User: What surface of allophanate hydrolase does this nanobody cover?

Target: MTATETALFVVGAHRQGQPLNHELTSRGARLAGTLRTTPDYRLHALATNPPKPGLVRVASGGAAIEGELWTLAEAALGSFAAALPQPMALVRVTLEDGRGVVGFTCEAVALAGAPDISSHGSWPAYLADAAR

Starting nanobody: EVQLVESGGGLVQPGGSLTLSCAASGSVLDIVLMAWYRQAPGKKRELVAGIFSNGRINYMDSVKGRFTISRDNAKNSVYLQMNSLRAEDTAVYYCAALMEQSGFARPYWGQGTLVTVSS

The predicted pose of the binder on its target:
Amino acid sequence: MTATETALFVVGAHRQGQPLNHELTSRGARLAGTLRTTPDYRLHALATNPPKPGLVRVASGGAAIEGELWTLAEAALGSFAAALPQPMALVRVTLEDGRGVVGFTCEAVALAGAPDISSHGSWPAYLADAAR
Amino acid sequence: EVQLVESGGGLVQPGGSLTLSCAASGSVLDIVLMAWYRQAPGKKRELVAGIFSNGRINYMDSVKGRFTISRDNAKNSVYLQMNSLRAEDTAVYYCAALMEQSGFARPYWGQGTLVTVSS
Repeated sequence: MTATETALFVVGAHRQGQPLNHELTSRGARLAGTLRTTPDYRLHALATNPPKPGLVRVASGGAAIEGELWTLAEAALGSFAAALPQPMALVRVTLEDGRGVVGFTCEAVALAGAPDISSHGSWPAYLADAAR
Repeated sequence: EVQLVESGGGLVQPGGSLTLSCAASGSVLDIVLMAWYRQAPGKKRELVAGIFSNGRINYMDSVKGRFTISRDNAKNSVYLQMNSLRAEDTAVYYCAALMEQSGFARPYWGQGTLVTVSS
């Protein structure tokens, strides 16, 4: 029986080339490409270790945030979810093509004191600018 | 169900060019991404270039400026124009179609076409 696959949208430390990407690749995940969310999200720089952005949905004043779509077995997503550290979360995220997917996000408590970096459009863009 | 047929692989000298083609048939309206992956001996299959149904295009960094993906919607086909080929581009190239329904993602794969870049 072929394992059922699903998709996971990631915006930060799990992206290709980022410090936690191995948590996806060790689970057999495969990059499918780069997309943006609908303009209903904000991105914050969290004080986590390693540093991660927090993606949250907002009722108004949102931006389209760039991330990566990865495919993996459902069981692998379950394992990823079970290993998820606070204050990170998995919720459905709406992508620019109108589809909903499970996305790597954060809990609301993580936003206190976390700079809003949505104007950069993506975590890698924020990091590149911060390194200047 | 989707069936994918690749063509266009072969032997080419460094600096040369090839065009890969992939034709999709079957349930093509549900395809959300058509992409080229490649697998070199001893390596994992990796995304080379993809085109989403909304027109967004992605390239891996090492092929940007050298490879171009394009789509002919009337023929349900995608093409990979590969220019300035290098030895490290040697691999079996696979066409993939990703179908998405209600949070599930199902990739379909072609059988692959070999590209060899050698002097």

Reply: It covers mostly strands, including target residues Glu5 to Ala7, Arg30 to Arg36 and Arg99, along with a loop carrying Glu96 and Asp97. Numbering is sequential along each chain and follows no antibody scheme. Every structure and binding effect here is inferred by computation, not observed. Each round is compared with the template, the best design so far.

User: What happens with Ser102 to Phe and Ala105 to Arg in the binder's CDR3?

Reply: Predicted binding is far weaker. Ser102 has no steady contact, and Ala105 only grazes target Glu5, Thr6 and Ala7. With both enlarged, the nanobody cannot be placed reliably. Crowding is plausible, but neither swap can be singled out.

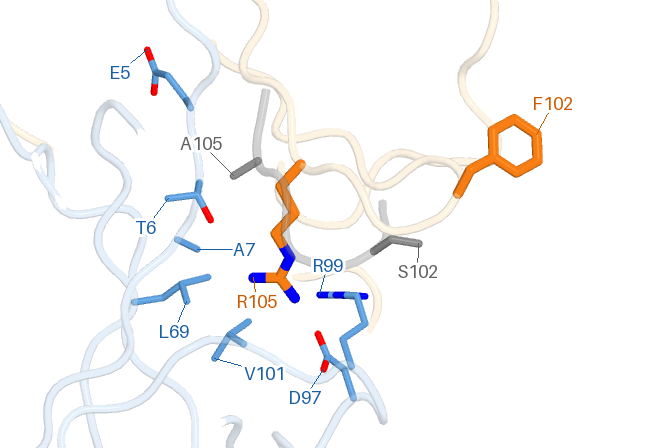
Ser102 to Phe and Ala105 to Arg, overlaid on the template's pose near target Glu5, Thr6 and Ala7, with old side chains gray, new ones orange and target residues blue. These views use one predicted model apiece and draw its polar contacts as dashes; some don't hold up in repeat predictions, and the text doesn't count them.

User: And Glu100 to Asp, also in CDR3?

Reply: It comes out ahead in the prediction and becomes the template. Glu100 rests against target Arg99 and forms a salt bridge with it. The shorter Asp keeps the packing without the bridge, so the contacts do not explain the gain.

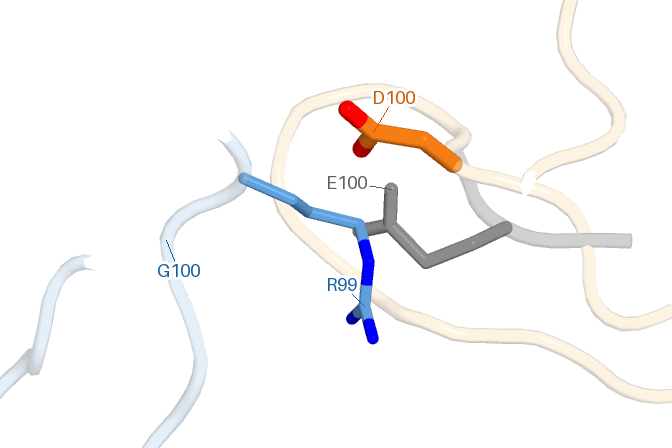
Glu100 to Asp beside target Arg99 and Gly100.

User: What about Arg56 to Gln in CDR2?

Reply: It underperforms badly in silico. Arg56 lies against target Leu35 and forms a salt bridge with Glu96, despite the like charge of target Arg36 nearby. Shorter, neutral Gln only brushes target Thr34 and Glu96. Losing the bridge and packing probably outweighs any relief from repulsion.

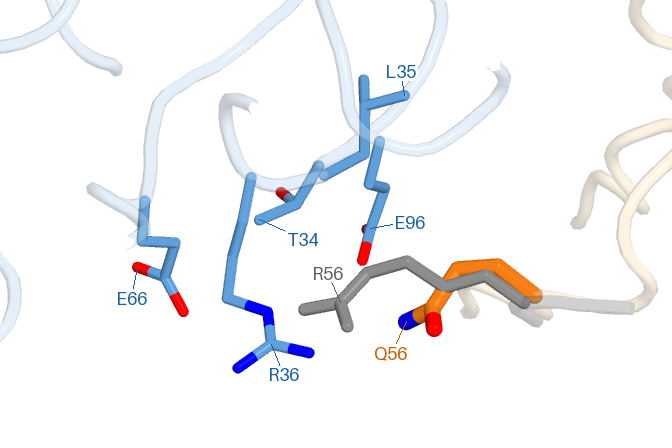
Arg56 to Gln among target Thr34, Leu35, Arg36 and Glu96.

User: How does Leu33 to Lys in CDR1 fare?

Reply: Predicted binding is sharply reduced. Leu33 sits against target Ala32, and Lys keeps that contact while adding a hydrogen bond to its backbone. The cost of placing a charge at a nonpolar contact may exceed what that bond returns.

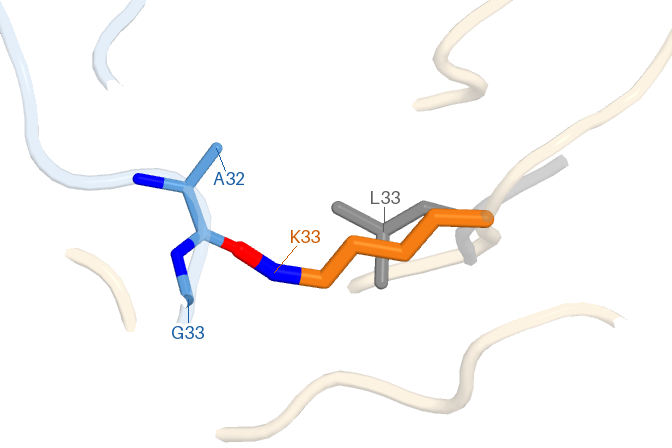
Leu33 to Lys beside target Ala32 and Gly33.

User: And Arg56 to His?

Reply: This falls far behind in the prediction. His retains the packing against target Leu35 but loses the salt bridge to Glu96. Taken with Gln, it suggests that this position needs reach and positive charge.

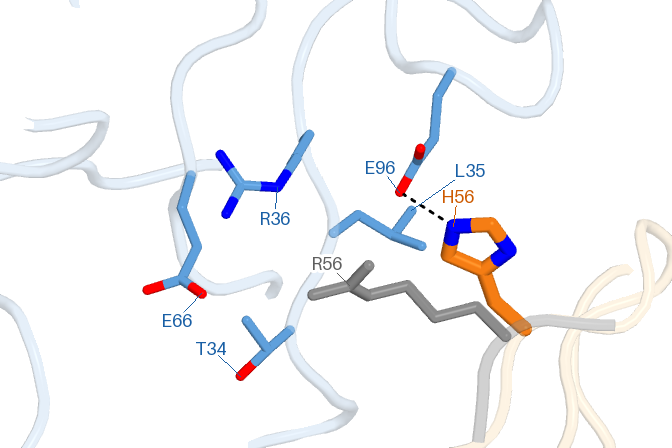
Arg56 to His near target Leu35, Arg36 and Glu96.

User: What of Val32 to Lys in CDR1 with Phe52 to Asp in CDR2?

Reply: The pair greatly underperforms in silico. Val32 touches target Arg99, and Phe52 covers target Gly33 and Leu35, whereas the variant has no dependable pose. Lys may repel the arginine, and Asp removes a broad nonpolar face, but their effects are not separated.

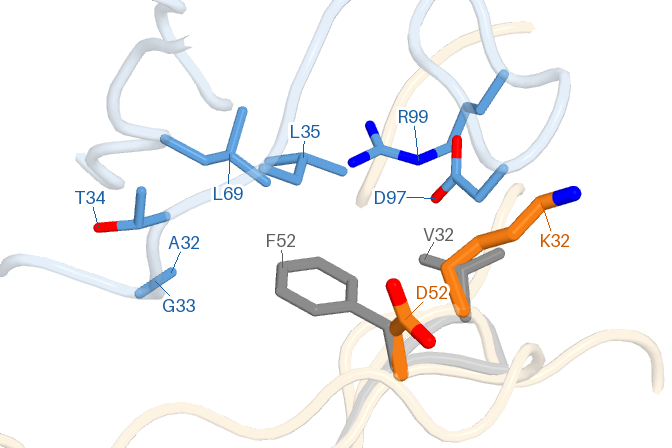
Val32 to Lys and Phe52 to Asp, overlaid on the template's pose near target Gly33, Leu35 and Arg99.

User: What does Asn58 to Gln in CDR2 do?

Reply: It leaves predicted binding much weaker. Asn58 fits against target Gly33 and Thr34, hydrogen bonding to the latter's backbone. Gln carries the same amide one carbon farther out, which may spoil the fit, though its pose is too uncertain to tell.

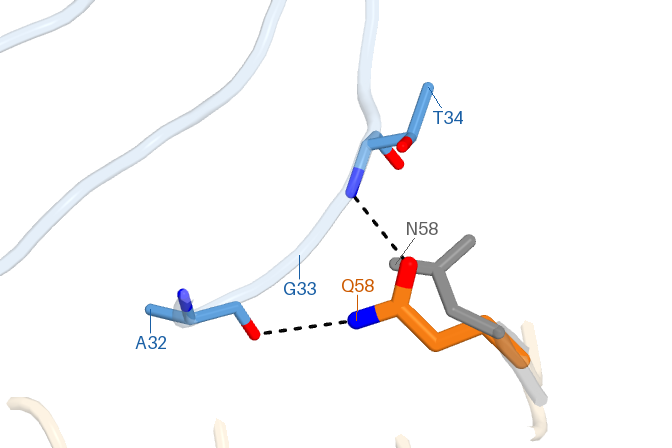
Asn58 to Gln beside target Ala32, Gly33 and Thr34.

User: And Asn58 to Gln together with Val32 to Leu?

Reply: Predicted binding is again greatly reduced. Leu, like Val32, touches target Arg99, and binder Arg45 gains contact with target Arg30. Gln still meets target Thr34 but loses the backbone hydrogen bond and the Gly33 contact. Given its result alone, Gln is the likelier cause.

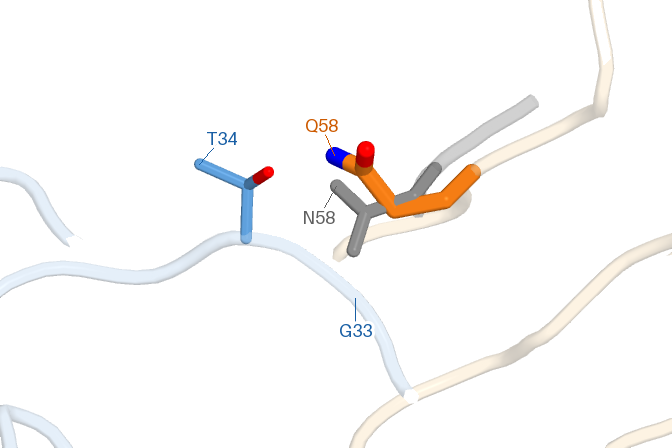
Asn58 to Gln with target Gly33 and Thr34.

User: How about Pro107 to Ala in CDR3?

Reply: Predicted binding is essentially unchanged, and the template keeps Pro. Proline touches target Glu5 and Thr71 but has no backbone NH to donate. Ala stays against Glu5 and forms a backbone-to-backbone hydrogen bond with it, while losing Thr71. Binder Arg45, Leu98 and Ala105 also gain contacts with target Arg30, Ala7 and Thr6, respectively. The gains and the loss may cancel.

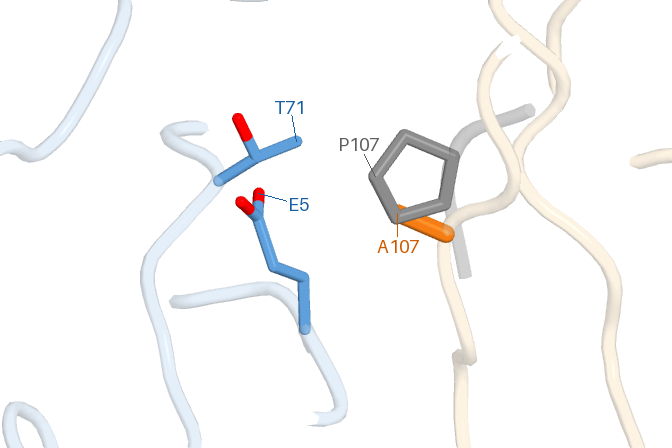
Pro107 to Ala beside target Glu5 and Thr71.

User: What about Arg56 to Ala with Arg106 to Tyr?

Reply: The variant lands far behind in the prediction, with no reliable placement. Ala cannot reproduce the salt bridge from Arg56 to target Glu96. Arg106, in CDR3, touches target Thr4, hydrogen bonds to the Glu5 backbone and pairs with Glu74. Both swaps remove a charge facing an acidic residue, so either could contribute.

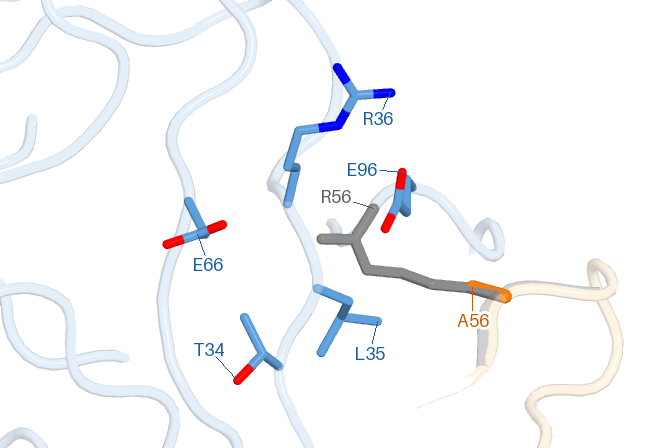
Arg56 to Ala, overlaid on the template's pose near target Leu35, Arg36 and Glu96.

User: And Leu98 to Asn with Arg106 to Ser, both in CDR3?

Reply: Predicted binding drops steeply, and no trustworthy pose emerges. Leu98 only skims target Leu69 and Thr71, while Ser cannot replace the salt bridge from Arg106 to target Glu74. That loss may matter, but so may making binder position 98 polar.

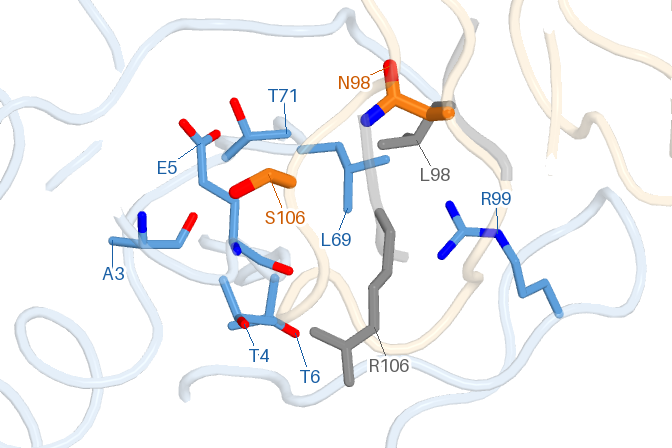
Leu98 to Asn and Arg106 to Ser, overlaid on the template's pose near target Thr4, Glu5, Leu69 and Thr71.

User: What does Gly103 to Ala in CDR3 do?

Reply: It underperforms by a wide margin in silico. Gly103 makes a backbone hydrogen bond with target Arg92, while the Ala variant cannot be positioned with confidence. The loop may need backbone angles that favor glycine, or lack room for a methyl group.

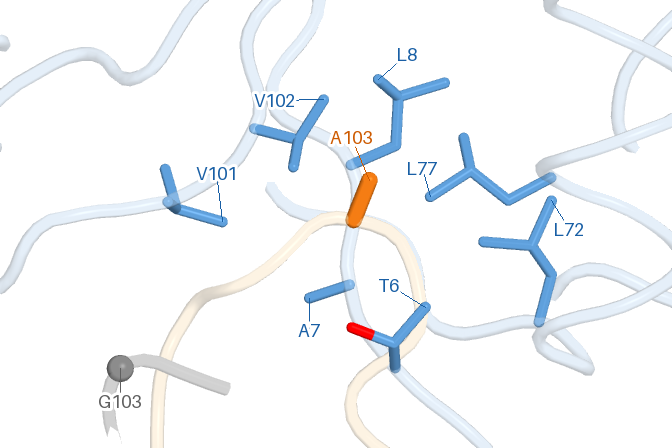
Gly103 to Ala, overlaid on the template's pose near target Thr6, Ala7 and Val101.

User: How does Pro107 to Leu fare?

Reply: Predicted binding is much stronger, and Leu107 joins Asp100 in the template. Leu makes the backbone hydrogen bond to target Glu5, as Ala does, while touching both Glu5 and Thr71, as Pro does. Having the bond and the packing together probably explains the gain.

Elsewhere, binder Asp30 gains packing and a salt bridge with target Arg99, which binder Asp100 no longer touches. Binder Arg45 meets target Arg30, and binder Asn58 loses its packing against target Thr34.

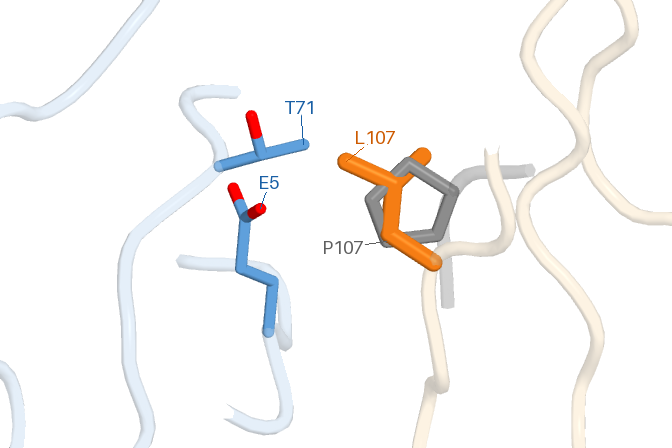
Pro107 to Leu beside target Glu5 and Thr71.

User: What of Phe52 to Leu with Arg56 to Tyr?

Reply: Together they come out far behind in the prediction. Leu keeps the contacts of Phe52 with target Gly33 and Leu35 but misses Leu69. Tyr trades target Leu35 and the Glu96 bridge for Gly33 and Thr34. The pose shifts: binder Tyr37 leaves target Arg30 and Leu31 for Thr71, while binder Ser53 and Asn54 gain contacts with target Asp97 and Glu96. These apparently fail to compensate.

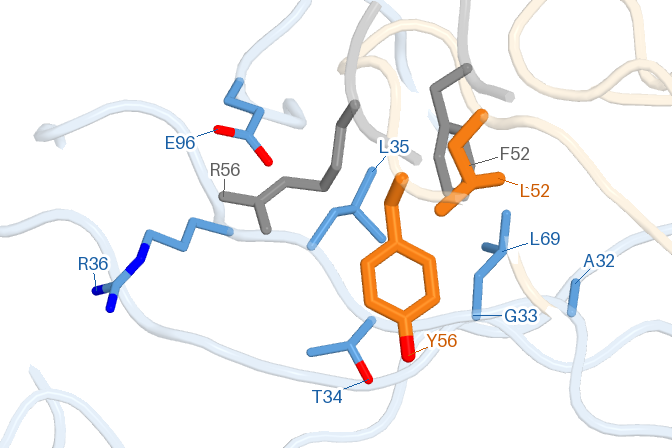
Phe52 to Leu and Arg56 to Tyr among target Gly33, Leu35, Leu69 and Glu96.

User: And Asn54 to Gly in CDR2 with Gln101 to Glu in CDR3?

Reply: The pair outperforms the template in silico, and both swaps are carried forward. Asn54 leans on target Asp97, which Gly hardly reaches, and neither Gln101 nor its replacement has a steady target contact. Binder Phe104 gains packing against target Thr4, but the contacts give no clear reason to credit either swap.

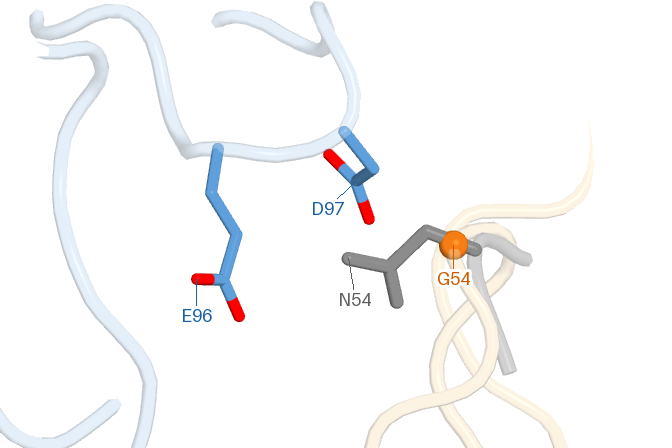
Asn54 to Gly beside target Glu96 and Asp97.

User: What about Leu98 to Ile with Ala105 to Leu?

Reply: They come out about level in the prediction, so the template stands. Leu98 touches target Ala7, whereas Ile touches Thr71. Leu105 keeps alanine's backbone hydrogen bond to target Thr6 and adds packing against target Ala7 and Val101. The packing seems redistributed without net benefit.

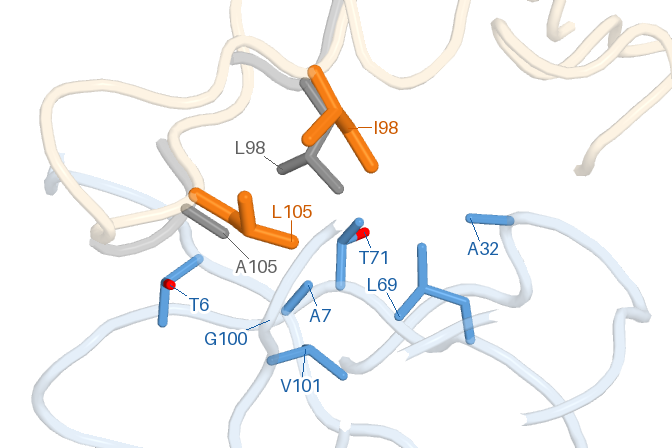
Leu98 to Ile and Ala105 to Leu near target Thr6, Ala7, Thr71 and Val101.

User: And Ala105 to Val?

Reply: Predicted binding is far weaker. Val presses against target Thr6 and Ala7 but loses the backbone hydrogen bond to Thr6. Binder Gly103 loses its bond to target Arg92, and binder Arg45 and Leu98 lose packing too. Since the larger Leu is tolerated, at least alongside Ile98, branching close to the backbone is a likelier problem than size.

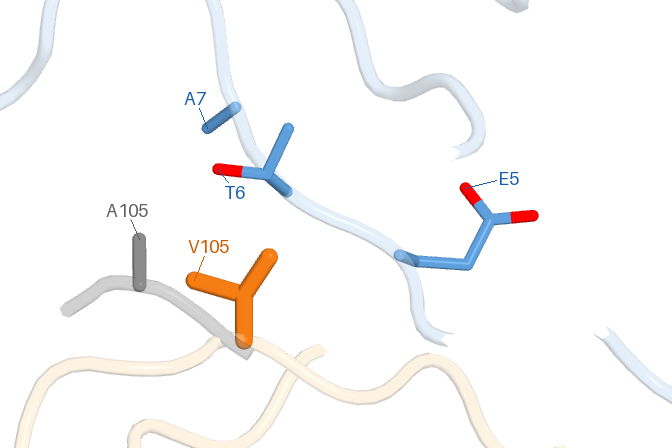
Ala105 to Val beside target Glu5, Thr6 and Ala7.

User: Which design ranks highest overall?

Reply: The one carrying Asn54 to Gly, Glu100 to Asp, Gln101 to Glu and Pro107 to Leu. Its predicted binding is much stronger than the start's, and its interface is modelled with confidence.

Its sequence: EVQLVESGGGLVQPGGSLTLSCAASGSVLDIVLMAWYRQAPGKKRELVAGIFSGGRINYMDSVKGRFTISRDNAKNSVYLQMNSLRAEDTAVYYCAALMDESGFARLYWGQGTLVTVSS

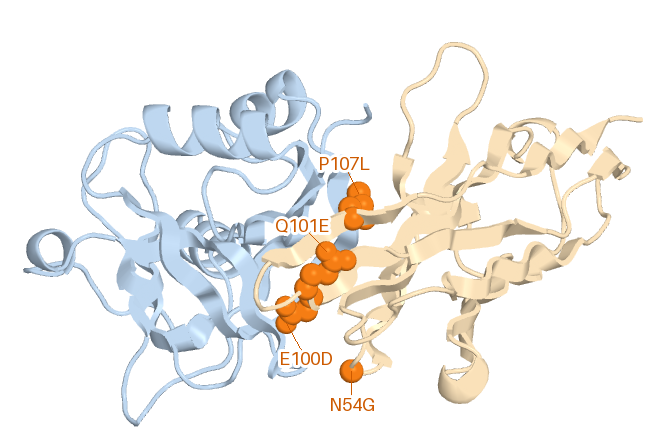
The whole final complex, with the target pale blue, the binder pale orange and side chains that differ from the start as orange spheres.

User: What does this target want from a binder?

Reply: The predictions favor a CDR3 that makes backbone hydrogen bonds with target Glu5, Thr6 and Arg92. On the binder, that means Gly at 103, a residue without beta branching at 105, and at 107 a residue like Leu, with a free backbone NH and enough nonpolar reach for target Thr71. Binder Phe104 and Arg106 pack alongside on target Thr4.

In CDR2, they favor a long, positive Arg56 facing target Glu96 and a short amide, Asn58, at the backbone of target Thr34. An aromatic Phe52 also appears useful, though it is only swapped in pairs. Binder position 33 suits nonpolar Leu against target Ala32, while binder Asp30 and Val32 meet target Arg99. Framework Tyr37, Arg45, Leu47 and Trp109 cover target Arg30 to Ala32, with no alternatives tested.

The swaps to avoid, by these predictions, are those that remove the charge at binder position 56, lengthen 58, put Lys at 33, add a side chain at 103 or place Val at 105.